A Problem Set on Binding Small Ribosomal Subunit Protein uS10

The surface covered here has two parts: an edge strand and a nearby helix. Along the strand, basic residues alternate with mostly greasy ones, and its exposed backbone can pair with a strand from a partner. The helix offers a mainly greasy face with a lysine in it. The target is the bacterial small ribosomal subunit protein uS10, a component of the ribosome, and the binder is a 67-residue minibinder. All structures and binding effects below are predictions; nothing has been measured.

Target sequence: MAGQKIRIRLKSYDHEVIDQSAKKIVETVTNAGATVVGPVPLPTEKNVFCVIRSPHKYKDSREHFEMRTHKRLIDIVDSDPEGRGLPDAH
Starting binder sequence: SEENRRRVFRAIELVRAAGVDIVEIIEQPPDPARGQLLRFRLYAAEGGRTINIILMNADADDEDDDQ

The predicted pose of the binder on its target:
């Protein structure tokens, strides 16, 4: 059955922060009475950068650094047809 | 439509109520090819670190948009 949903995609370089935030969002949305799916880990994006190495410094220490973007997906599924699926956060 | 905007803004308020410190909210063009109706980028801070949040209202059964 096709329905509209709110999709929340979190991105962060810090996996601890993203997991904490995803958990807090899921808990808050669930406590507000909405149906939530997730958090689902999405594939981590990895970008590798090769920095300019100094000649004759360390041949096997060529500086590659990588930035990992962690991603989490949270879906809020509105099961209330009255348009009050996301109640006030009072 | 206006109901969709109301739902999206309520979701943003719930993110804020969860303790996520939203610093900036930017409305972005939706991607109708992916069934997106509304799309917002939220910049947030948590413990001195930045979190990017894409919040969108989309069709529920988008089969090839999830990686």

In the starting model, the binder's first helix sets L14, V15 and A18 against target helix residues K24, I25, T28, V29 and A32. The binder's third strand, residues 50 to 56, pairs with the target strand through its backbone, while I51, I53 and L55 cover target I6, I8 and L10. The parent sequence is the best design so far: a mutant predicted to bind better replaces it, and otherwise it carries over.

1. The mutant is E3Q+R10T+A18G. In the parent sequence, helix residues E3 and R10 have no steady target contact, while A18 sits against target K24, I25 and T28. The fourth mutation, L55Q, replaces a strand leucine that covers target I6 and I8. Does this mutant hold the target more firmly than the parent sequence? Prediction: no, far less firmly, so the parent sequence stays. The model finds no reliable placement for the binder. A likely reason is that A18G and L55Q both strip greasy surface from the interface, though their shares cannot be separated.

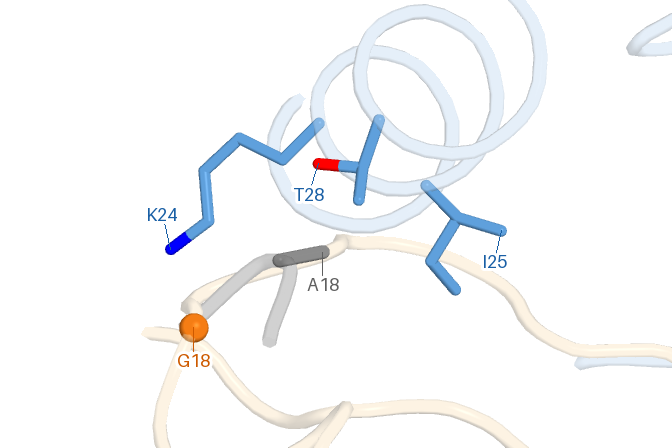
Close-up of A18G, with the old side chain gray, the new one orange and target K24, I25 and T28 blue; the mutant is laid onto the parent's pose. Dashes in these pictures mark polar contacts in a single prediction; the discussion ignores those that don't recur across predictions.

2. The mutant is R7Y+N52F+D66E+Q67T. Helix residue R7 forms a salt bridge with target D78. Strand residue N52 bonds backbone to backbone with target K11. In the tail, D66 touches nothing steadily and Q67 only grazes target K71. Label the mutant gain, loss or neutral for binding. Prediction: neutral, and the parent sequence stays. Y7 gives up the salt bridge but rests on target Q4, I6 and G85, which may compensate. F52 keeps the backbone bond.

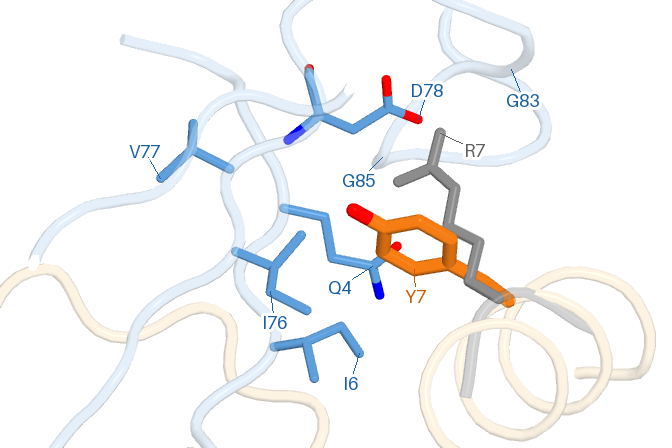
Close-up of R7Y with target Q4, I6, I76, V77, D78, G83 and G85.

3. The mutant is R10N+N52Q. R10, on the helix, has no steady contact, and N52 offers target K11 its backbone. Would this mutant hurt how the binder sticks to the target? Prediction: no, likely no real effect; the parent sequence stays. N10 meets target P81, and Q52 keeps the bond to target K11. That bond belongs to the backbone, which probably explains why the side chain matters little here.

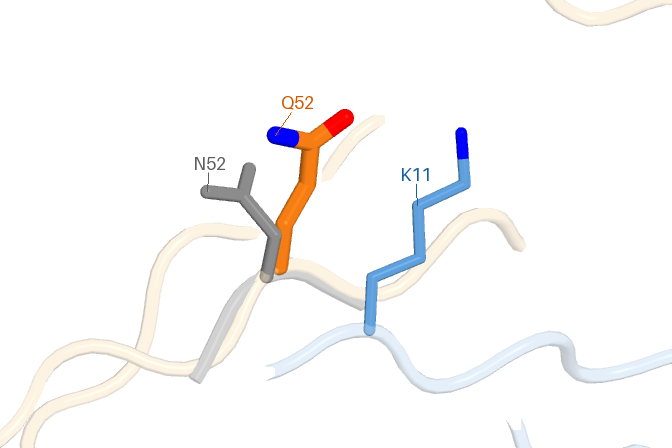
Close-up of N52Q with target K11.

4. The mutant is A17G+A18N+I54V+M56E. On the helix, A17 brushes target T28 and A18 nestles against target K24, I25 and T28. On the strand, I54 and M56 pair through their backbones with target R9 and R7, and M56 also lies against R7. Would this be considered an affinity-maturing change? Prediction: no, it erodes affinity severely, and the parent sequence stays. The modelled complex loses its defined pose. Polar N18 probably suits the greasy helix contact poorly, but four mutations arrive together and none can be singled out.

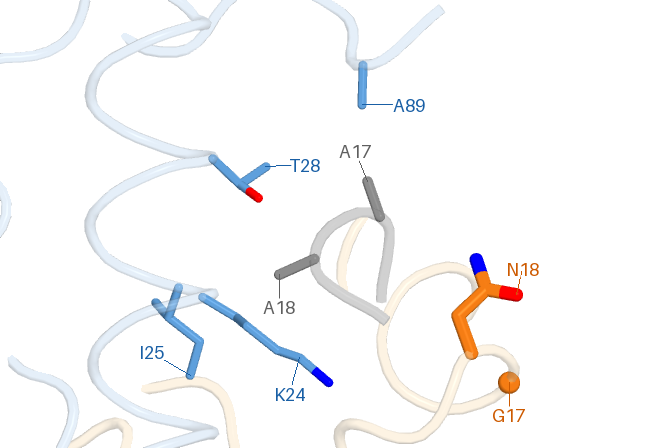
Close-up of A18N and A17G with target K24, I25, T28 and A89, the mutant laid onto the parent's pose.

5. The mutant is A18M+I54Y. A18 fills a small space beside target K24, I25 and T28, and I54 bonds through its backbone to target R9. Is there reason to worry that this mutant wrecks binding? Prediction: yes, binding worsens greatly, and the parent sequence stays. Again no dependable pose emerges. M18 is greasy but much larger than alanine, so crowding is a plausible cause; I54Y may contribute too.

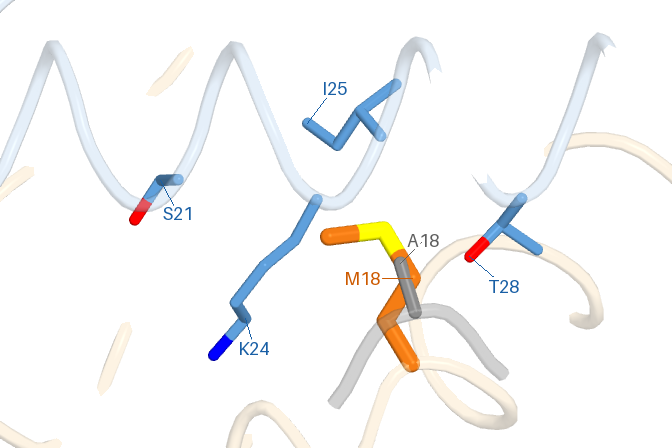
Close-up of A18M with target S21, K24, I25 and T28, the mutant laid onto the parent's pose.

6. The mutant is L14I+L55I+D61E+D65E. L14 covers target V29 and A32 from the helix, and L55 covers target I6 and I8 from the strand. In the tail loop, D61 grazes target M1 and D65 is free. Does the mutant leave the target bound more firmly than the parent sequence does? Prediction: no, just as firmly, so the parent sequence stays. I14 meets target T28 and V29, and I55 still reaches I8. Each mutation keeps the character of the old side chain, greasy for greasy and acid for acid, which likely explains the flat result.

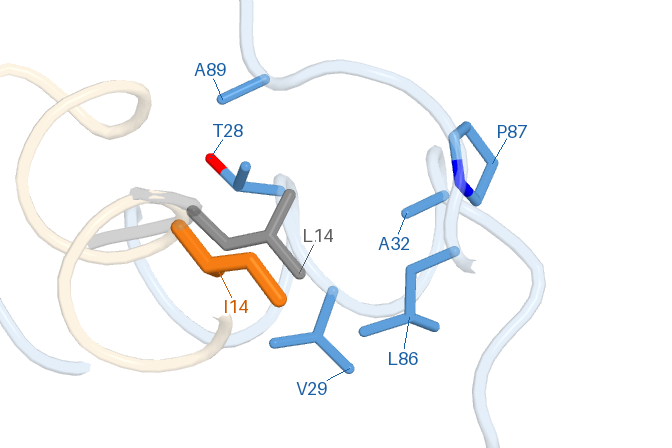
Close-up of L14I with target T28, V29, A32, L86, P87 and A89.

7. The mutant is R7Y+N52A+D59E+A60F. R7 has its salt bridge with target D78, and N52 its backbone bond with target K11. In the loop after the strand, D59 brushes target G3 and K5, while A60 bonds through its backbone to both. Gain, loss or neutral? Prediction: neutral, and the parent sequence stays. Y7 now rests on target I6 and L86, A52 keeps its backbone bond, and F60 keeps the one to G3. The new greasy contacts at Y7 may offset the lost salt bridge.

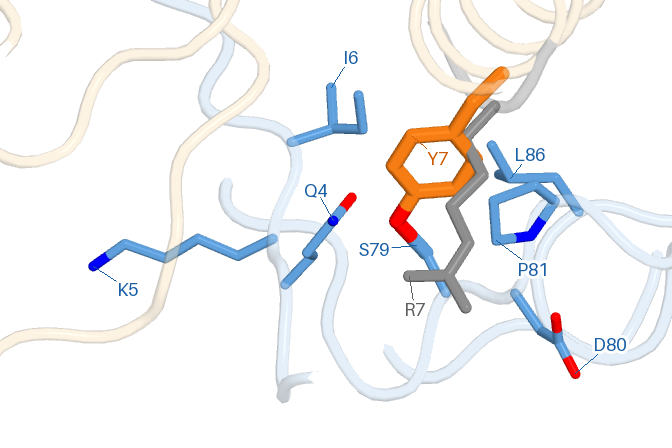
Close-up of R7Y with target Q4, K5, I6, S79, D80, P81 and L86.

8. The mutant is A11L+V20L+A58E+A60D. A11 grazes target I6 and I76 from the helix, and V20, just past the helix, touches target I25. A58 bonds backbone to backbone with target K5, and A60 bonds to target G3 and K5. Would the mutant hurt how the binder sticks? Prediction: yes, badly, and the parent sequence stays. The pose shifts. L11 gains target I8, but L20 loses I25, E58 touches K5 without the backbone bond, and D60 touches nothing steadily. Lost backbone pairing at the strand's end is one likely cost.

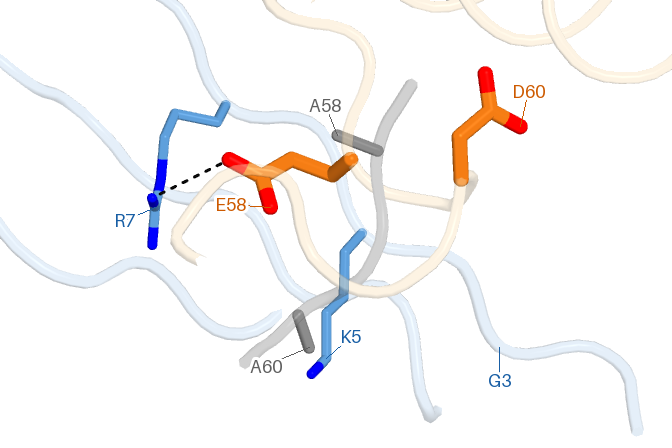
Close-up of A58E and A60D with target G3, K5 and R7.

9. The mutant is N4S+A18G. N4, near the start of the helix, only grazes target Q4, while A18 lies against target K24, I25 and T28. Would this be considered an affinity-maturing change? Prediction: no, it erodes affinity severely, and the parent sequence stays. The model cannot settle on a pose. Glycine removes alanine's methyl group and tends to loosen a helix, so A18G is the likelier culprit, though N4S is not tested alone.

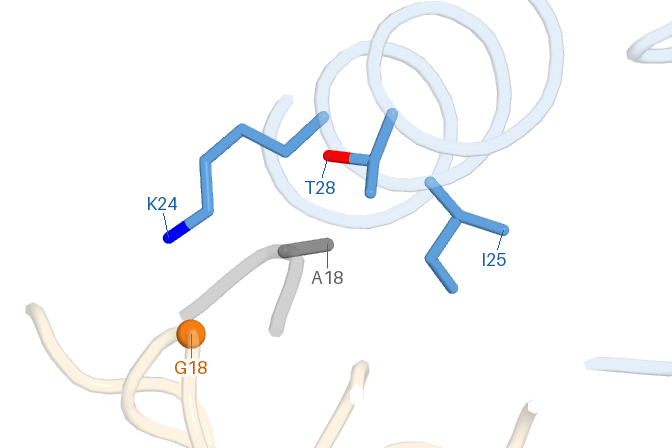
Close-up of A18G with target K24, I25 and T28, the mutant laid onto the parent's pose.

10. The mutant is I51T+I54Y. I51 covers target L10 and V17, bridging strand and helix, and I54 pairs through its backbone with target R9. Is there reason to worry about binding? Prediction: yes, it worsens plainly, and the parent sequence stays. Y54 keeps its backbone bond and adds contacts with target R9 and K11, but T51 reaches only L10. Threonine is smaller and more polar than isoleucine, so the lost greasy contact with V17 may explain the drop.

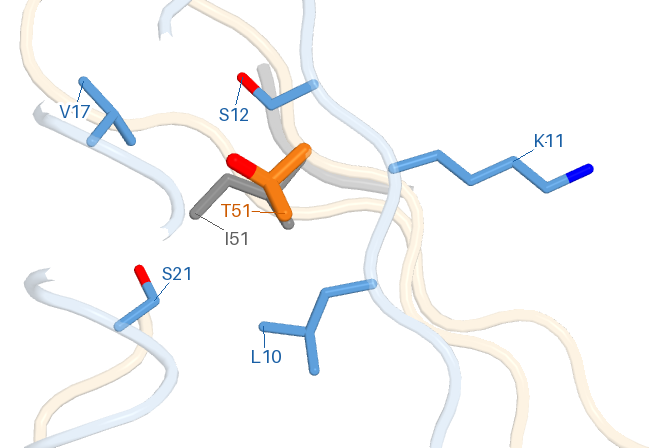
Close-up of I51T with target L10, K11, S12, V17 and S21.

11. The mutant is N4L+R7Y+A11N+I54M. On the helix, N4 grazes target Q4, R7 holds target D78, and A11 brushes target I6 and I76. On the strand, I54 bonds to target R9 through its backbone. Does the mutant hold the target more firmly? Prediction: no, far less firmly, and the parent sequence stays. No trustworthy pose appears. Polar N11 facing greasy target residues is one possible cause, but the contacts do not settle which mutation matters.

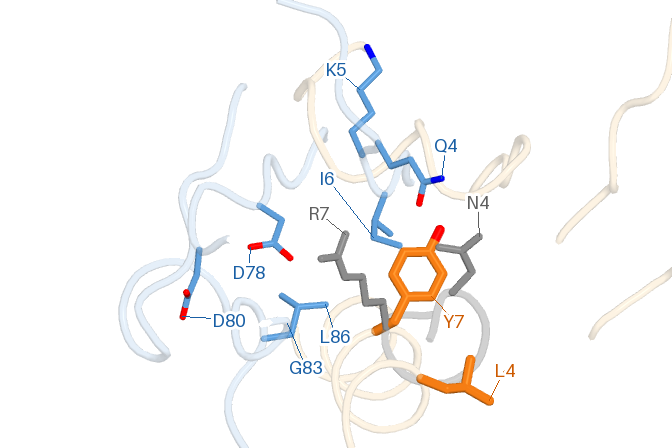
Close-up of R7Y and N4L with target Q4, K5, I6, D78, D80, G83 and L86, the mutant laid onto the parent's pose.

12. The mutant is A18I+D61L. A18 has its close fit with target K24, I25 and T28, and loop residue D61 only brushes target M1. Gain, loss or neutral? Prediction: loss, and a large one; the parent sequence stays. The binder's placement becomes unreliable. I18 is greasy but bulkier than alanine, so lack of room is the probable reason, with some doubt left by D61L.

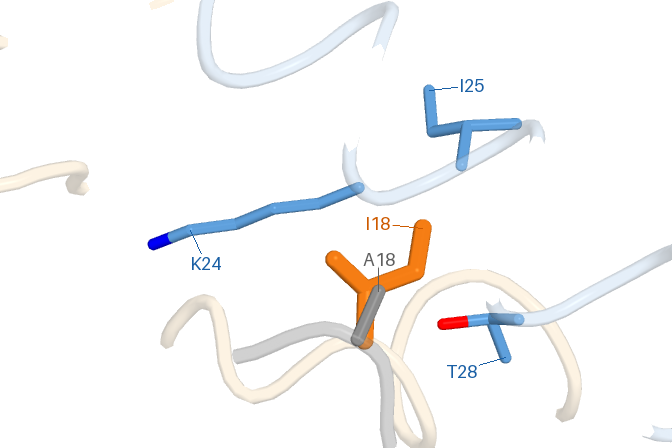
Close-up of A18I with target K24, I25 and T28.

13. The mutant is V20E+A58E. V20 touches target I25, and A58 bonds backbone to backbone with target K5. Would the mutant hurt how the binder sticks? Prediction: yes, severely, and the parent sequence stays. The pose falls apart in the model. E20 would put a charge where a greasy side chain meets I25, a likely penalty, but A58E cannot be cleared of blame.

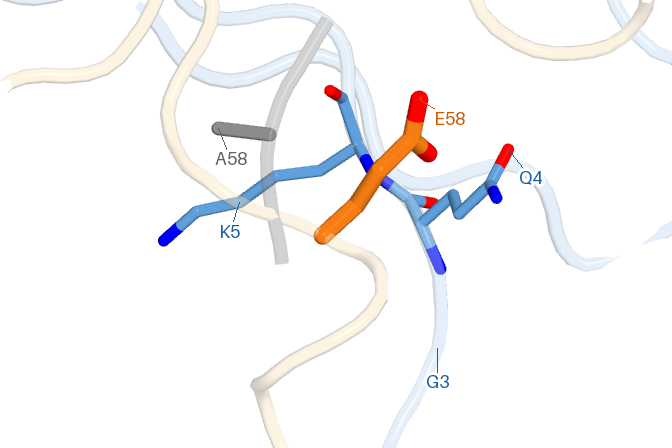
Close-up of A58E with target G3, Q4 and K5, the mutant laid onto the parent's pose.

14. The mutant is N4Y+R10F. N4 only grazes target Q4, and R10 touches nothing steadily. Both are on the helix. Would this be considered an affinity-maturing change? Prediction: yes, it matures affinity, and this mutant becomes the parent sequence. The pose shifts, Y4 rests on target Q4 and I6, and F10 meets target S79. Aromatic surface where there was little contact is a reasonable explanation, but the pair does not show which mutation helps.

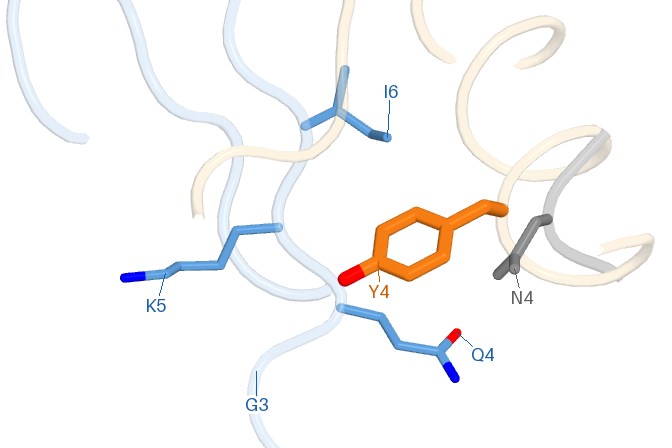
Close-up of N4Y with target G3, Q4, K5 and I6.

15. The mutant is F10R+R49L+N52D+M56K. F10, on the helix, touches target S79, and F10R restores the starting residue. R49, just before the strand, contacts target V17 and forms a salt bridge with target D14. N52 and M56 pair through their backbones with target K11 and R7. Is there reason to worry about binding? Prediction: no, it is enhanced, and this mutant becomes the parent sequence. The pose shifts: D52 now pairs with target R9 and K56 with target K5, each two residues earlier along the target strand. L49 lies against target L10, S12 and V17, a greasy contact that may outweigh the lost salt bridge. K56 sits near the like charge of R7, so its own charge is no obvious benefit.

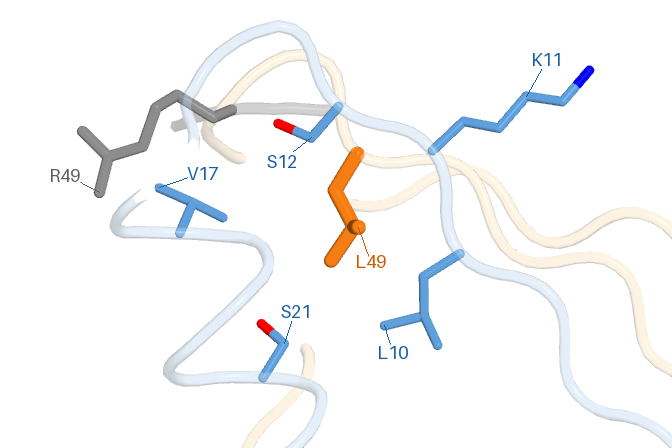
Close-up of R49L with target L10, K11, S12, V17 and S21, the old binder laid onto the new pose.

16. The mutant is R6E+R7A+V8H+D52L. On the helix, R6 is free of steady contact, R7 now only grazes target Q4, I6 and D78, and V8 grazes target I6. D52 bonds backbone to backbone with target R9. Does the mutant hold the target more firmly than the parent sequence? Prediction: no, less firmly, and the parent sequence stays. L52 keeps the backbone bond, A7 merely brushes target L86, and H8 loses its contact. L52 also removes a negative charge from beside a basic strand, which may contribute.

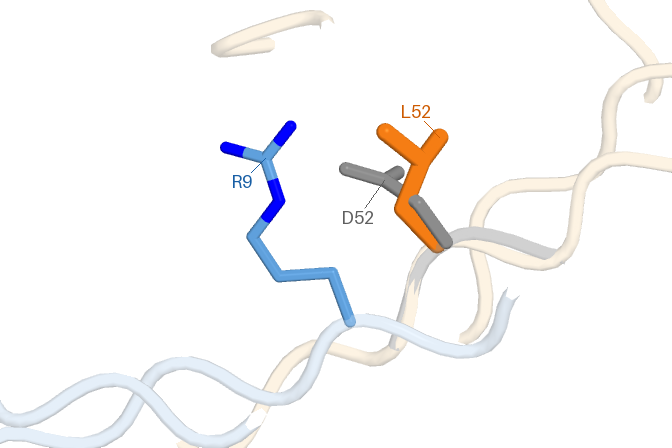
Close-up of D52L with target R9.

The best design overall is therefore the mutant from problem 15, predicted to bind far better than the start. It differs by N4Y, R49L, N52D and M56K.

Final binder sequence: SEEYRRRVFRAIELVRAAGVDIVEIIEQPPDPARGQLLRFRLYAAEGGLTIDIILKNADADDEDDDQ

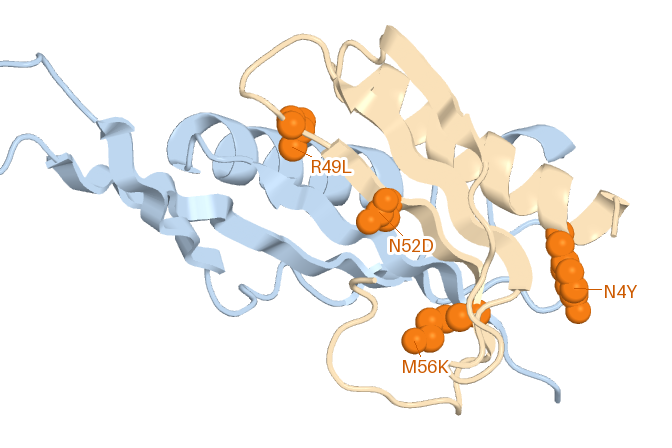
The whole final complex, target pale blue and binder pale orange, with the side chains that differ from the start shown as orange spheres.

What does this target want from a binder? Against its helix, the predictions favor a small, greasy side chain at binder position 18: every mutant carrying G, N, M or I there collapses, though always with companion mutations. L14 and V15 supply the neighboring greasy contacts, and isoleucine seems acceptable at 14.

Against its edge strand, the predictions favor a paired backbone from T50 to A58, with greasy side chains at 49, 51, 53 and 55 over target I6, I8, L10 and V17. Position 52 tolerates varied side chains while its backbone bond holds, although D52 belongs to the best design. Position 54 looks safest as isoleucine, since V, Y and M appear only in weakened mutants. Y4 adds aromatic contact with target Q4, while position 10 appears permissive.

The target strand is strongly basic, and in the final model D62 and D64 form salt bridges with target R7 and R9. Acids are not welcome everywhere, however: both mutants with E58 fail badly, each alongside a change at V20. The predictions favor avoiding bulk or polarity at 18, keeping V20 and A58, and placing acids in the flanking loop rather than at the strand's paired end.